Biochemist: The target is competence protein ComFB from Bacillaceae.

Target sequence: MTVFNMMEILAKEILDRHWDHLGMPCSCATCRNDVLALLLNALPPRYVSTEKGQMFVKAAALNEQFRVDLLQELYRAARAVAARPSHPLAGENGA

Starting antibody Fv, numbered sequentially along each chain: VH: EVKLVESGGGLVQPGGSLSLSCAASGFTFSNHFMTWVRQPPGKALEWLALIMNLNFGSTTEYSASVKGRFTISRDNSQSILYLQMNALRAEDSATYYCTRTELEDLYLDYWGQGTTLTVSS VL: DIQMTQSPASLSVSVGETVTITCRATKNIGKTVAWYQQKQGRSPQLLVYAADKLADGVPSRFSGSGSGTQFSLRINSLQSEDFGNYYCQHETIMSMTFGGGTKLEIK

The predicted pose of the binder on its target:
């Protein structure tokens, strides 16, 4: 039995597509994971268990307003991480 | 036809203030990001400020060179973009362009003709 | 802060030649680069976005390339209407930056 949250795929795809648009002060895996975590926590989950369910959620993701809503939450997450990074930024410690 | 028309430029003394406006037509203004860019005479383009669309809460971003002195704002009902400029300096002398910013890829697809600010005693 | 360093600062070339203008980012920015043309006395116009996508109505003799930290604008078979200034720009929501520009003069 396979059940998973389709939003994890969609959120990762929009993060991957737009990561370099975000203007993040740090590009490390920690900052990227923090953005993804905030993004996922801001999104309602879309659990699916069938190929038909996956196709339905993917079709909904082609909707322009849905994509704008994802992008809005991505930009909000990026700004939050940029304002409060989990680690010292490169250059702050002479690295 | 997308049109952006800047106005409000002129001659101002150092330390003075001036408000620019940009009248937008030919598109749904409230759905687009908008940007101010300036160009000192004979010099390169310099980004100043971005304002996001209504869905993004009209959130703003500023370049370090103008943050705290300049304020970008918009009137979605009249389709007008504004730039309030305070504490003006000689280095603020430039042609100021209003531009439309594409939402997903953030390039500047339409530009106005510009309005010129001169800061001089 | 991400800076865009553009070269050369100026270039004199003949009609029919091929020109390449480069832009270097201080940090890996993927393909988030746009290119603009500004003819003398006019406003800038978009040529290329996303490093390599040609804007509508732009002649196919223009092309963009690059990723990471190095980007190029190429003009094949230069025409007399191509002279002017060219700028690269980092496509971002938090701090857009432009390159310093390249002045293209026709010999």
């Amino acid at each position: 039995m396979t059940v998973f949250n389709m939003m994890e795929i969609l959120a990762k795809e929009i993060l991957d597509r737009h990561w370099d648009h975000l203007g993040m002060p740090c590009s490390c895996a920690t900052c990227r994971n923090d953005v993804l975590a905030l993004l996922l926590n801001a999104l309602p989950p879309r659990y699916v268990s069938t190929e038909k369910g996956q196709m339905f959620v993917k079709a909904a993701a082609l909707n322009e307003q849905f994509r704008v809503d994802l992008l809005q939450e991505l930009y909000r997450a990026a700004r939050a991480v940029a304002a409060r990074p989990s680690h010292p930024l490169a250059g702050e410690n002479g690295a | 036809e997308v049109k952006l028309v800047e106005s409000g430029g002129g001659l101002v003394q150092p330390g003075g203030s001036l408000s620019l406006s940009c009248a937008a037509s030919g598109f749904t203004f409230s759905n687009h990001f908008m940007t101010w860019v300036r160009q000192p005479p004979g010099k390169a383009l310099e980004w100043l400020a971005l304002i996001m669309n209504l869905n993004f809460g009209s959130t703003t971003e500023y370049s370090a060179s103008v943050k705290g002195r300049f304020t970008i704002s918009r009137d979605n009902s009249q389709s007008i973009l504004y730039l309030q400029m305070n504490a003006l300096r000689a280095e603020d002398s430039a042609t100021y362009y209003c531009t439309r910013t594409e939402l997903e890829d953030l390039y500047l697809d339409y530009w106005g003709q510009g309005t010129t600010l001169t800061v001089s005693s | 802060d991400i800076q865009m360093t553009q070269s050369p600062a100026s270039l004199s070339v003949s009609v029919g030649e091929t020109v390449t203008i480069t832009c270097r980012a201080t940090k890996n920015i993927g393909k988030t680069v746009a290119w603009y043309q500004q003819k003398q006395g006019r406003s800038p116009q978009l040529l290329v976005y996303a490093a390599d996508k040609l804007a509508d109505g732009v002649p196919s003799r223009f092309s963009g390339s690059g990723s990471g930290t190095q980007f190029s604008l190429r003009i094949n078979s230069l025409q007399s209407e191509d002279f002017g200034n060219y700028y690269c720009q980092h496509e971002t929501i938090m701090s857009m930056t432009f390159g310093g520009g390249t002045k293209l003069e026709i010999k």

Structural biologist: All structures and outcomes here are computed rather than measured, so real binding may differ.

Biochemist: The first design is VH p.Phe56Trp/p.Leu106Ser. VH Phe56 rests against target Leu71, Gln72 and Tyr75, and VH Leu106 against target His21. Do these swaps make a better binder?

Structural biologist: No, a far worse one is predicted. No reliable bound arrangement emerges, so contacts can't explain it. The bigger ring may not fit, or serine may cover the histidine poorly.

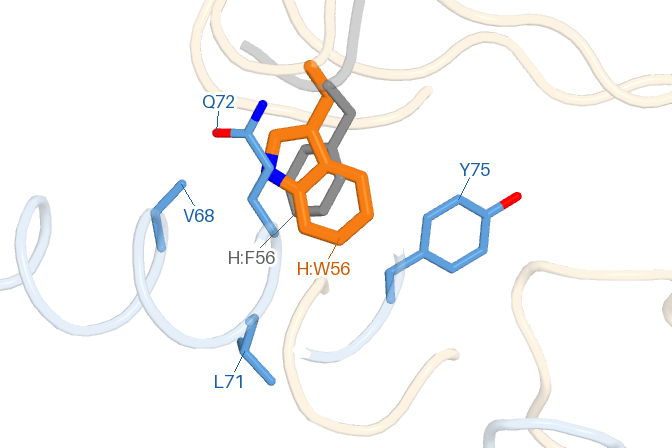
VH p.Phe56Trp beside target Val68, Leu71, Gln72 and Tyr75, with the old side chain gray, the new one orange and target residues blue. Here and below, any dashes link polar atoms that lie close in one sampled model; a bond that most other predictions lack is treated as absent in the text.

Biochemist: How would you rate VH p.Leu106Val alone, at that same contact with target His21?

Structural biologist: Neutral, by the prediction, so the starting design remains the current lead. Valine still touches target His21, suggesting that a smaller hydrophobic side chain suffices.

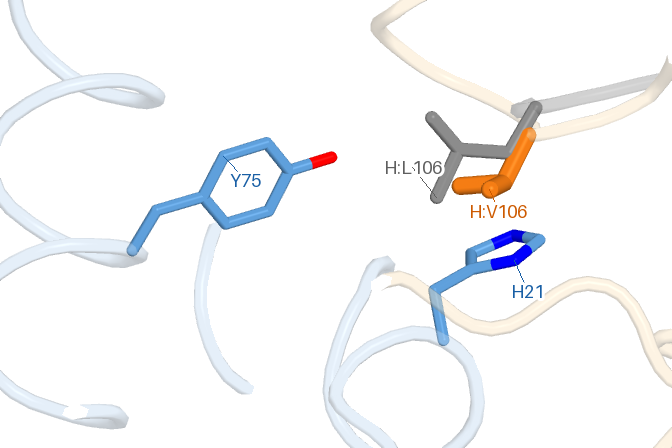
VH p.Leu106Val with target His21 and Tyr75.

Biochemist: In CDR-H3, VH Glu104 forms a salt bridge with target Arg67, touches Leu71 and makes backbone hydrogen bonds with His18 and His21. What happens to binding with VH p.Glu104Asp?

Structural biologist: Predicted binding stays put, and the swap isn't kept. Aspartate loses target His21 and Leu71 but keeps the links to Arg67 and His18, and leans against the latter. Charge may matter more than reach here.

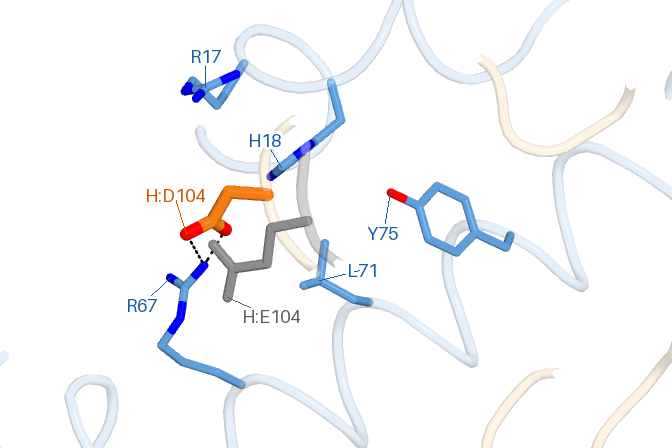
VH p.Glu104Asp with target His18, Arg67 and Leu71.

Biochemist: In CDR-L1, VL Asn28 and Ile29 graze target Asp20, while VL Thr32 sits against target Asp20 and His21. Does VL p.Asn28Lys/p.Ile29Asp/p.Thr32Asn compromise recognition?

Structural biologist: Yes, modelled recognition suffers. VL Asn32 adds hydrogen bonds to both target residues, but VL Lys28 finds no lasting partner, and VL Thr92 loses its bond to the backbone of target His21. Placing VL Asp29 near target Asp20 may also cause repulsion.

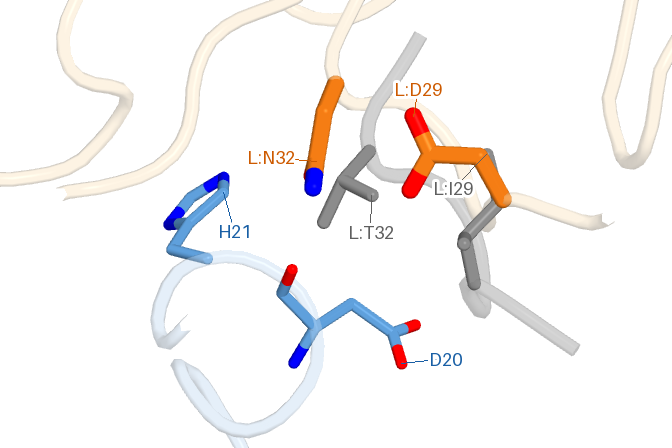
VL p.Ile29Asp/p.Thr32Asn with target Asp20 and His21.

Biochemist: Would VH p.Phe56Tyr/VL p.Ile93Thr be worth keeping? It alters the ring on target Leu71, Gln72 and Tyr75, plus a CDR-L3 isoleucine that touches target Leu22 and Tyr75 and pairs backbones with His21.

Structural biologist: No, predicted binding declines steeply, leaving no trustworthy complex to inspect. Both swaps bring hydroxyls to largely hydrophobic contacts, which could be costly, but neither can be blamed alone.

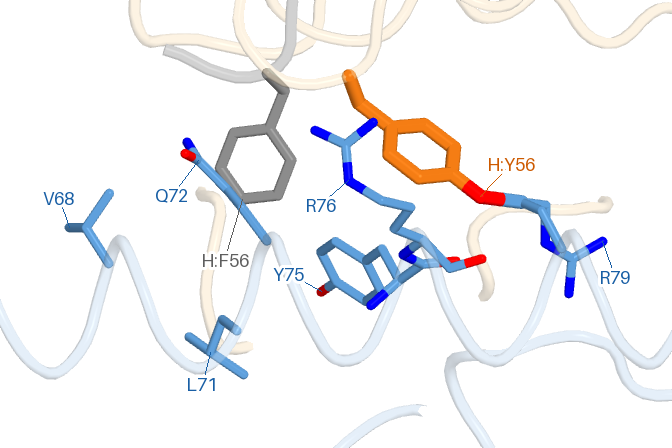
VH p.Phe56Tyr with target Leu71, Gln72, Tyr75 and Arg76.

Biochemist: VH Asn55 makes a backbone hydrogen bond with target Gln72, while VL Ile29 skims target Asp20 and VL Thr32 meets target Asp20 and His21. Does VH p.Asn55Leu/VL p.Ile29Leu/p.Thr32Lys make a better binder?

Structural biologist: No, a much worse one is expected. The antibody has no dependable placement, so the cause is unclear. A long lysine might crowd the spot that threonine fits.

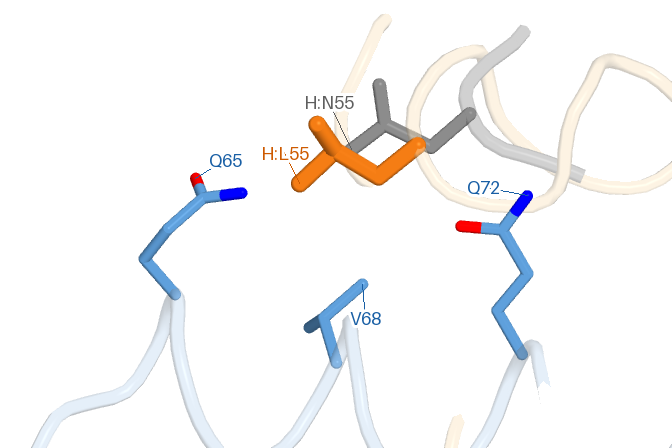
VH p.Asn55Leu with target Gln65, Val68 and Gln72.

Biochemist: Rate VH p.Leu106Asp/VL p.Met94Ala. The leucine covers target His21, and the methionine lies along target Ala78, Arg79 and Ala82.

Structural biologist: Harmful, the prediction says. VH Asp106 hydrogen-bonds to target His21 and Tyr75, but VH Leu103 and Glu104 lose their backbone bonds to that pair. VL Ala94 touches only target Gly23. The new polar contacts probably don't repay the lost bonds and helix packing.

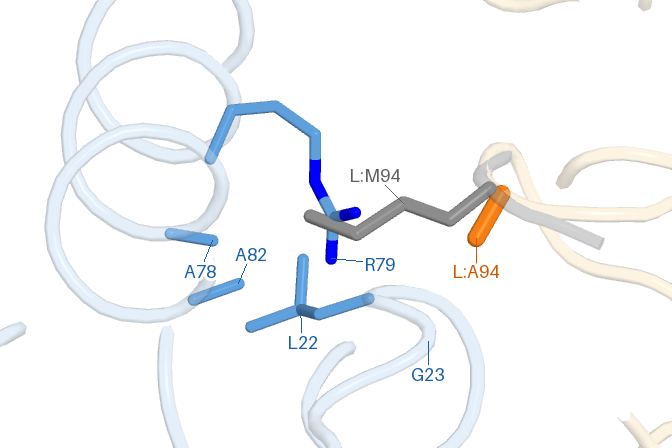
VL p.Met94Ala with target Gly23, Ala78, Arg79 and Ala82.

Biochemist: VH Gly57, in CDR-H2, has no consistent contact with the target. What happens with VH p.Gly57Asp?

Structural biologist: Predicted binding increases, and this becomes the current lead. The aspartate forms a salt bridge with target Arg76, while VH Met52 gains contact with target Tyr75 and VH Phe56 with target Val68. Pairing an acid with this arginine-rich helix is the likely benefit.

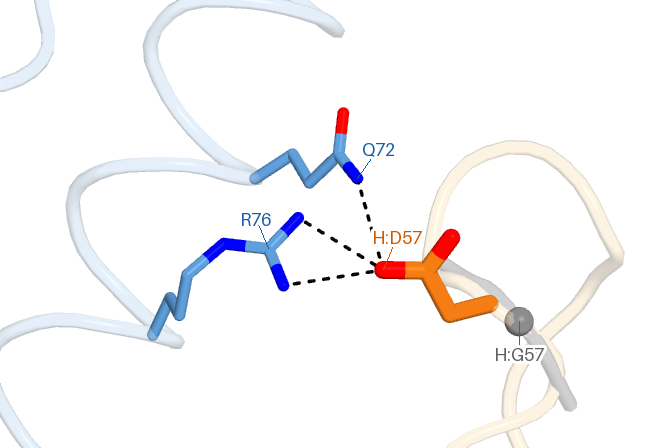
VH p.Gly57Asp with target Gln72 and Arg76.

Biochemist: In the current lead, VH Leu103 has a backbone hydrogen bond with target Tyr75, and VL Ile29 brushes target Asp20. Does VH p.Leu103Pro/VL p.Ile29Val compromise recognition?

Structural biologist: No, computed recognition is essentially unaffected, and the current lead stays. Both contacts persist, presumably because neither depends much on the original side chain.

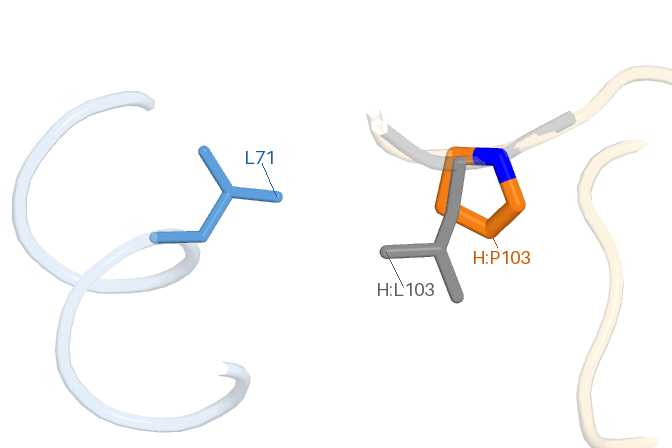
VH p.Leu103Pro with target Leu71.

Biochemist: Would VH p.Phe56Gln/p.Thr101Val be worth adopting? VH Phe56 now lies against target Val68, Leu71, Gln72 and Tyr75, while VH Thr101 in CDR-H3 has no regular target partner.

Structural biologist: Yes, predicted binding improves, and both swaps join the current lead. The contacts don't readily explain why. VH Gln56 only grazes target Arg76, VH Val101 has no stable target contact, and the VH Asp57 salt bridge and VH Asn55 hydrogen bond disappear. However, VH Asn31 now bonds to target Gln65 and, with VH Leu103, meets target Val68, so the loops may settle more favorably overall.

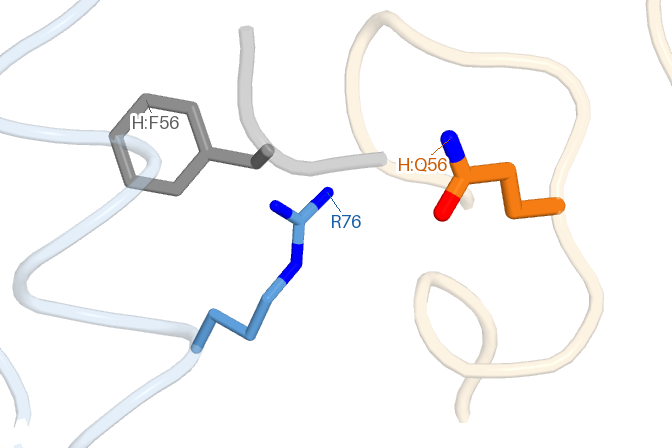
VH p.Phe56Gln near target Arg76, with the old binder laid onto the new pose.

Biochemist: Does VH p.Asn31Lys/p.Phe33Leu/p.Leu50Pro make a better binder? In CDR-H1, VH Asn31 contacts target Gln65 and Val68, and VH Phe33 touches target Gln72 and Tyr75. VH Leu50 has no persistent target contact.

Structural biologist: No, it's predicted to be about the same, and isn't carried forward. VH Lys31 keeps the bond to target Gln65 and trades Val68 for a backbone bond with Gln72. VH Leu33 still meets target Tyr75, and VH Pro50 just reaches target Arg79. Gains and losses seem to cancel.

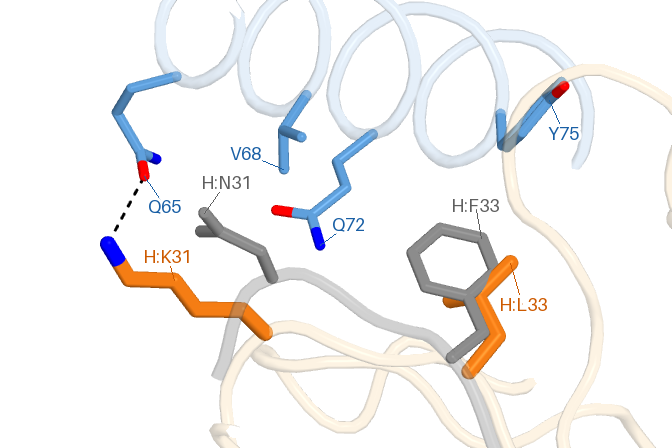
VH p.Asn31Lys/p.Phe33Leu with target Gln65, Val68, Gln72 and Tyr75.

Biochemist: How do you rate VH p.Leu54Trp/VL p.Ile93Leu? VH Leu54 touches target Gln72, while VL Ile93 pairs backbones with target His21 and contacts Leu22 and Tyr75.

Structural biologist: Most likely neutral, as modelled, so the current lead stands. VH Trp54 stays on target Gln72. VL Leu93 gives up target His21 and Leu22, but rests on Leu71 and Tyr75 and makes backbone bonds with Tyr75 and Arg79. One hydrophobic fit apparently substitutes for another.

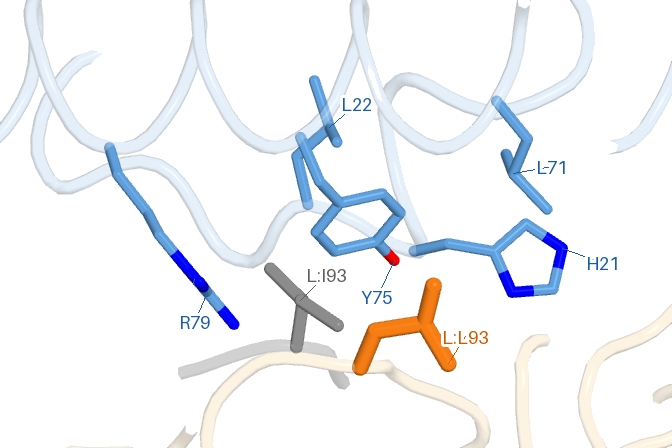
VL p.Ile93Leu with target His21, Leu22, Leu71, Tyr75 and Arg79.

Biochemist: What happens with VH p.Asn53Asp/p.Thr59Met/VL p.Glu91Ile? VH Asn53 hydrogen-bonds to target Gln72. VH Thr59 hardly reaches target Arg76 and Arg79, and VL Glu91 only skims target His21.

Structural biologist: Binding is expected to increase, making this the current lead. VH Asp53 forms a salt bridge with target Arg76, and VH Met59 lies against the same arginine. VL Ile91 makes a backbone bond with target His21, while VL Thr92 exchanges its bond there for packing against target His21 and Gly23. Giving the arginine both a countercharge and a nonpolar neighbor plausibly helps, though no swap is isolated.

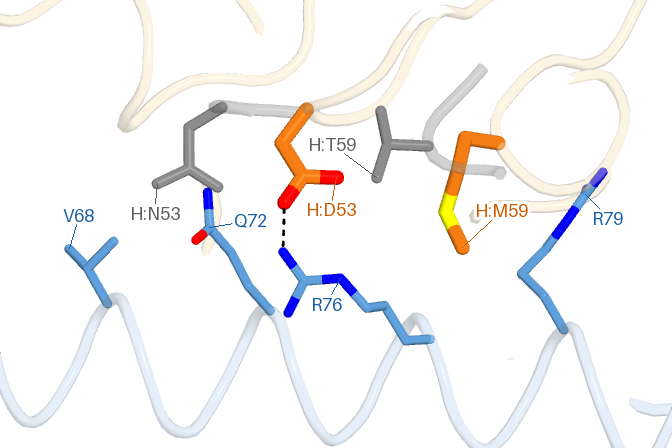
VH p.Asn53Asp/p.Thr59Met with target Gln72, Arg76 and Arg79.

Biochemist: Does VH p.Asp53Leu/VL p.Thr32Arg compromise recognition? It replaces that acid at target Arg76 and the threonine against target Asp20 and His21.

Structural biologist: Yes, predicted recognition is severely compromised. VH Leu53 touches target Gln72 but cannot form a salt bridge. VL Arg32 gains one with target Asp20, plus a bond to its backbone. Losing the acid, adding a bulky arginine, or both may outweigh those gains.

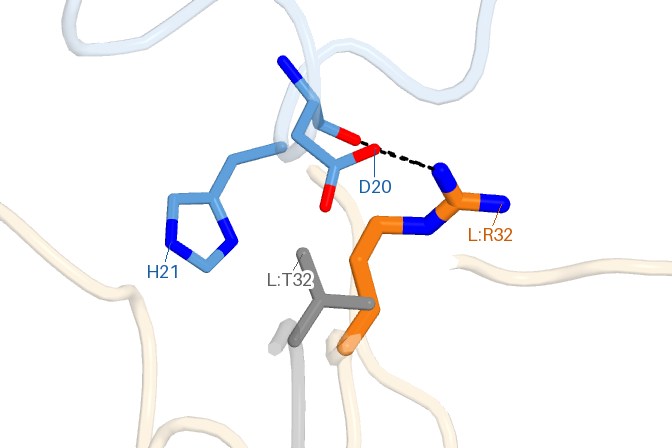
VL p.Thr32Arg with target Asp20 and His21.

Biochemist: Would VH p.Asp105Thr/VL p.Ile91Val/p.Thr92His be worth keeping? All three sit at target His21: VH Asp105 grazes it, VL Ile91 makes a backbone bond, and VL Thr92 rests against it and target Gly23.

Structural biologist: No, computed binding declines sharply. VL Val91 loses the backbone bond and VL Met94 leaves target Gly23. Yet VH Thr105 gains a backbone bond with target His21, VL His92 keeps both contacts, and VH Asp57 regains its salt bridge. The contacts don't explain so large a drop, though CDR-L3 may be strained.

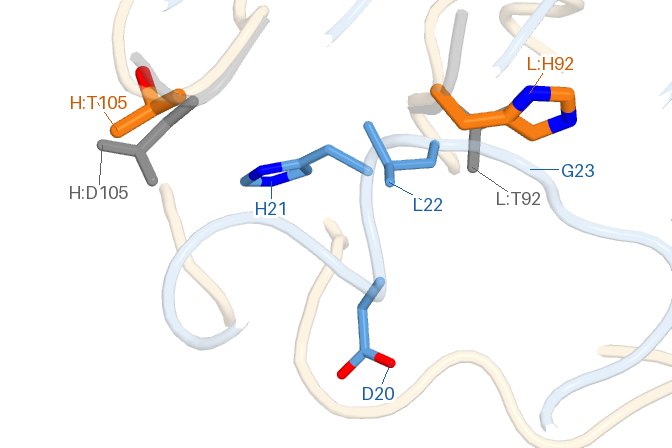
VH p.Asp105Thr/VL p.Thr92His with target Asp20, His21, Leu22 and Gly23.

Biochemist: Does VH p.His32Tyr/p.Met52Arg/VL p.Ile91Glu make a better binder? VH His32 has no settled target contact, VH Met52 spans target Tyr75, Arg76 and Arg79, and VL Ile91 bonds to target His21.

Structural biologist: No, the prediction is far worse. VH Arg52 bonds to the backbone of target Tyr75 but brings positive charge close to target Arg79, which probably repels it. VH Tyr32 merely brushes target Glu64, and VL Glu91 loses the backbone bond, which may add to the cost.

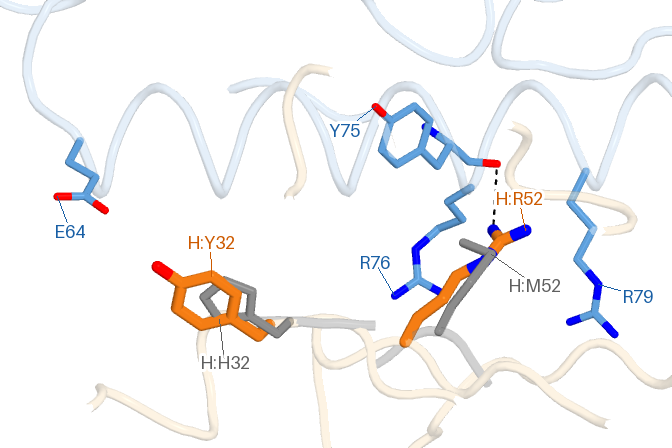
VH p.His32Tyr/p.Met52Arg with target Glu64, Tyr75, Arg76 and Arg79.

Biochemist: Which design is best overall?

Structural biologist: The current lead, predicted to bind far better than the start. It carries VH p.Asn53Asp/p.Phe56Gln/p.Gly57Asp/p.Thr59Met/p.Thr101Val/VL p.Glu91Ile, and its interface is modelled with confidence.

Its sequence is: VH: EVKLVESGGGLVQPGGSLSLSCAASGFTFSNHFMTWVRQPPGKALEWLALIMDLNQDSMTEYSASVKGRFTISRDNSQSILYLQMNALRAEDSATYYCTRVELEDLYLDYWGQGTTLTVSS VL: DIQMTQSPASLSVSVGETVTITCRATKNIGKTVAWYQQKQGRSPQLLVYAADKLADGVPSRFSGSGSGTQFSLRINSLQSEDFGNYYCQHITIMSMTFGGGTKLEIK

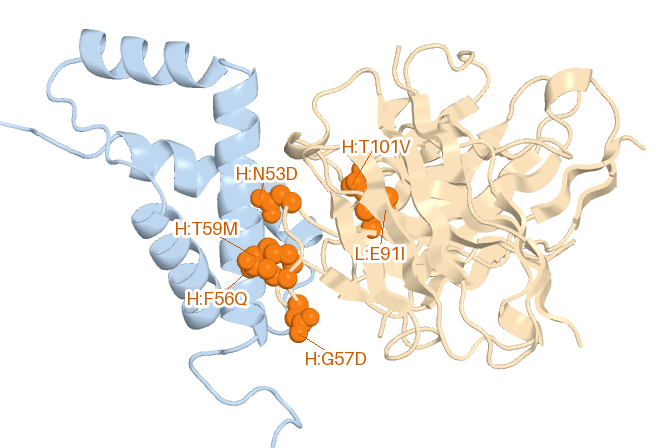
The whole final complex, with the target pale blue, the binder pale orange and side chains that differ from the start as orange spheres.

Biochemist: So what does this target want from a binder?

Structural biologist: The predictions favor acids facing its arginines: VH Asp53 at target Arg76, VH Glu61 at target Arg79, and VH Glu104 at target Arg17 and Arg67. Aspartate also serves at VH 104. VH p.Gly57Asp is the only gain traced to a single swap, although its salt bridge is absent from the final complex.

They also favor hydrophobic side chains around target Tyr75, from VH Phe33, Met52 and Leu106 and VL Ile93, with VH Met59 against target Arg76. Modest nonpolar substitutions appear tolerated at VH 33, VH 106 and VL 93, and VH 56 needs no aromatic ring. Around target Asp20 to Gly23, the preference is for compact threonines at VL 32 and 92, with backbone hydrogen bonds from VL Ile91 and Ile93.

The warnings are less certain because they come from combined swaps. The predictions disfavor positive charge at VH 52, losing the acid at VH 53, larger rings at VH 56, polar residues at VH 106 or VL 93, bigger side chains at VL 32 or 92, and replacing VL Ile91 or trimming VL Met94. An extra hydrogen bond or salt bridge does not by itself ensure better predicted binding.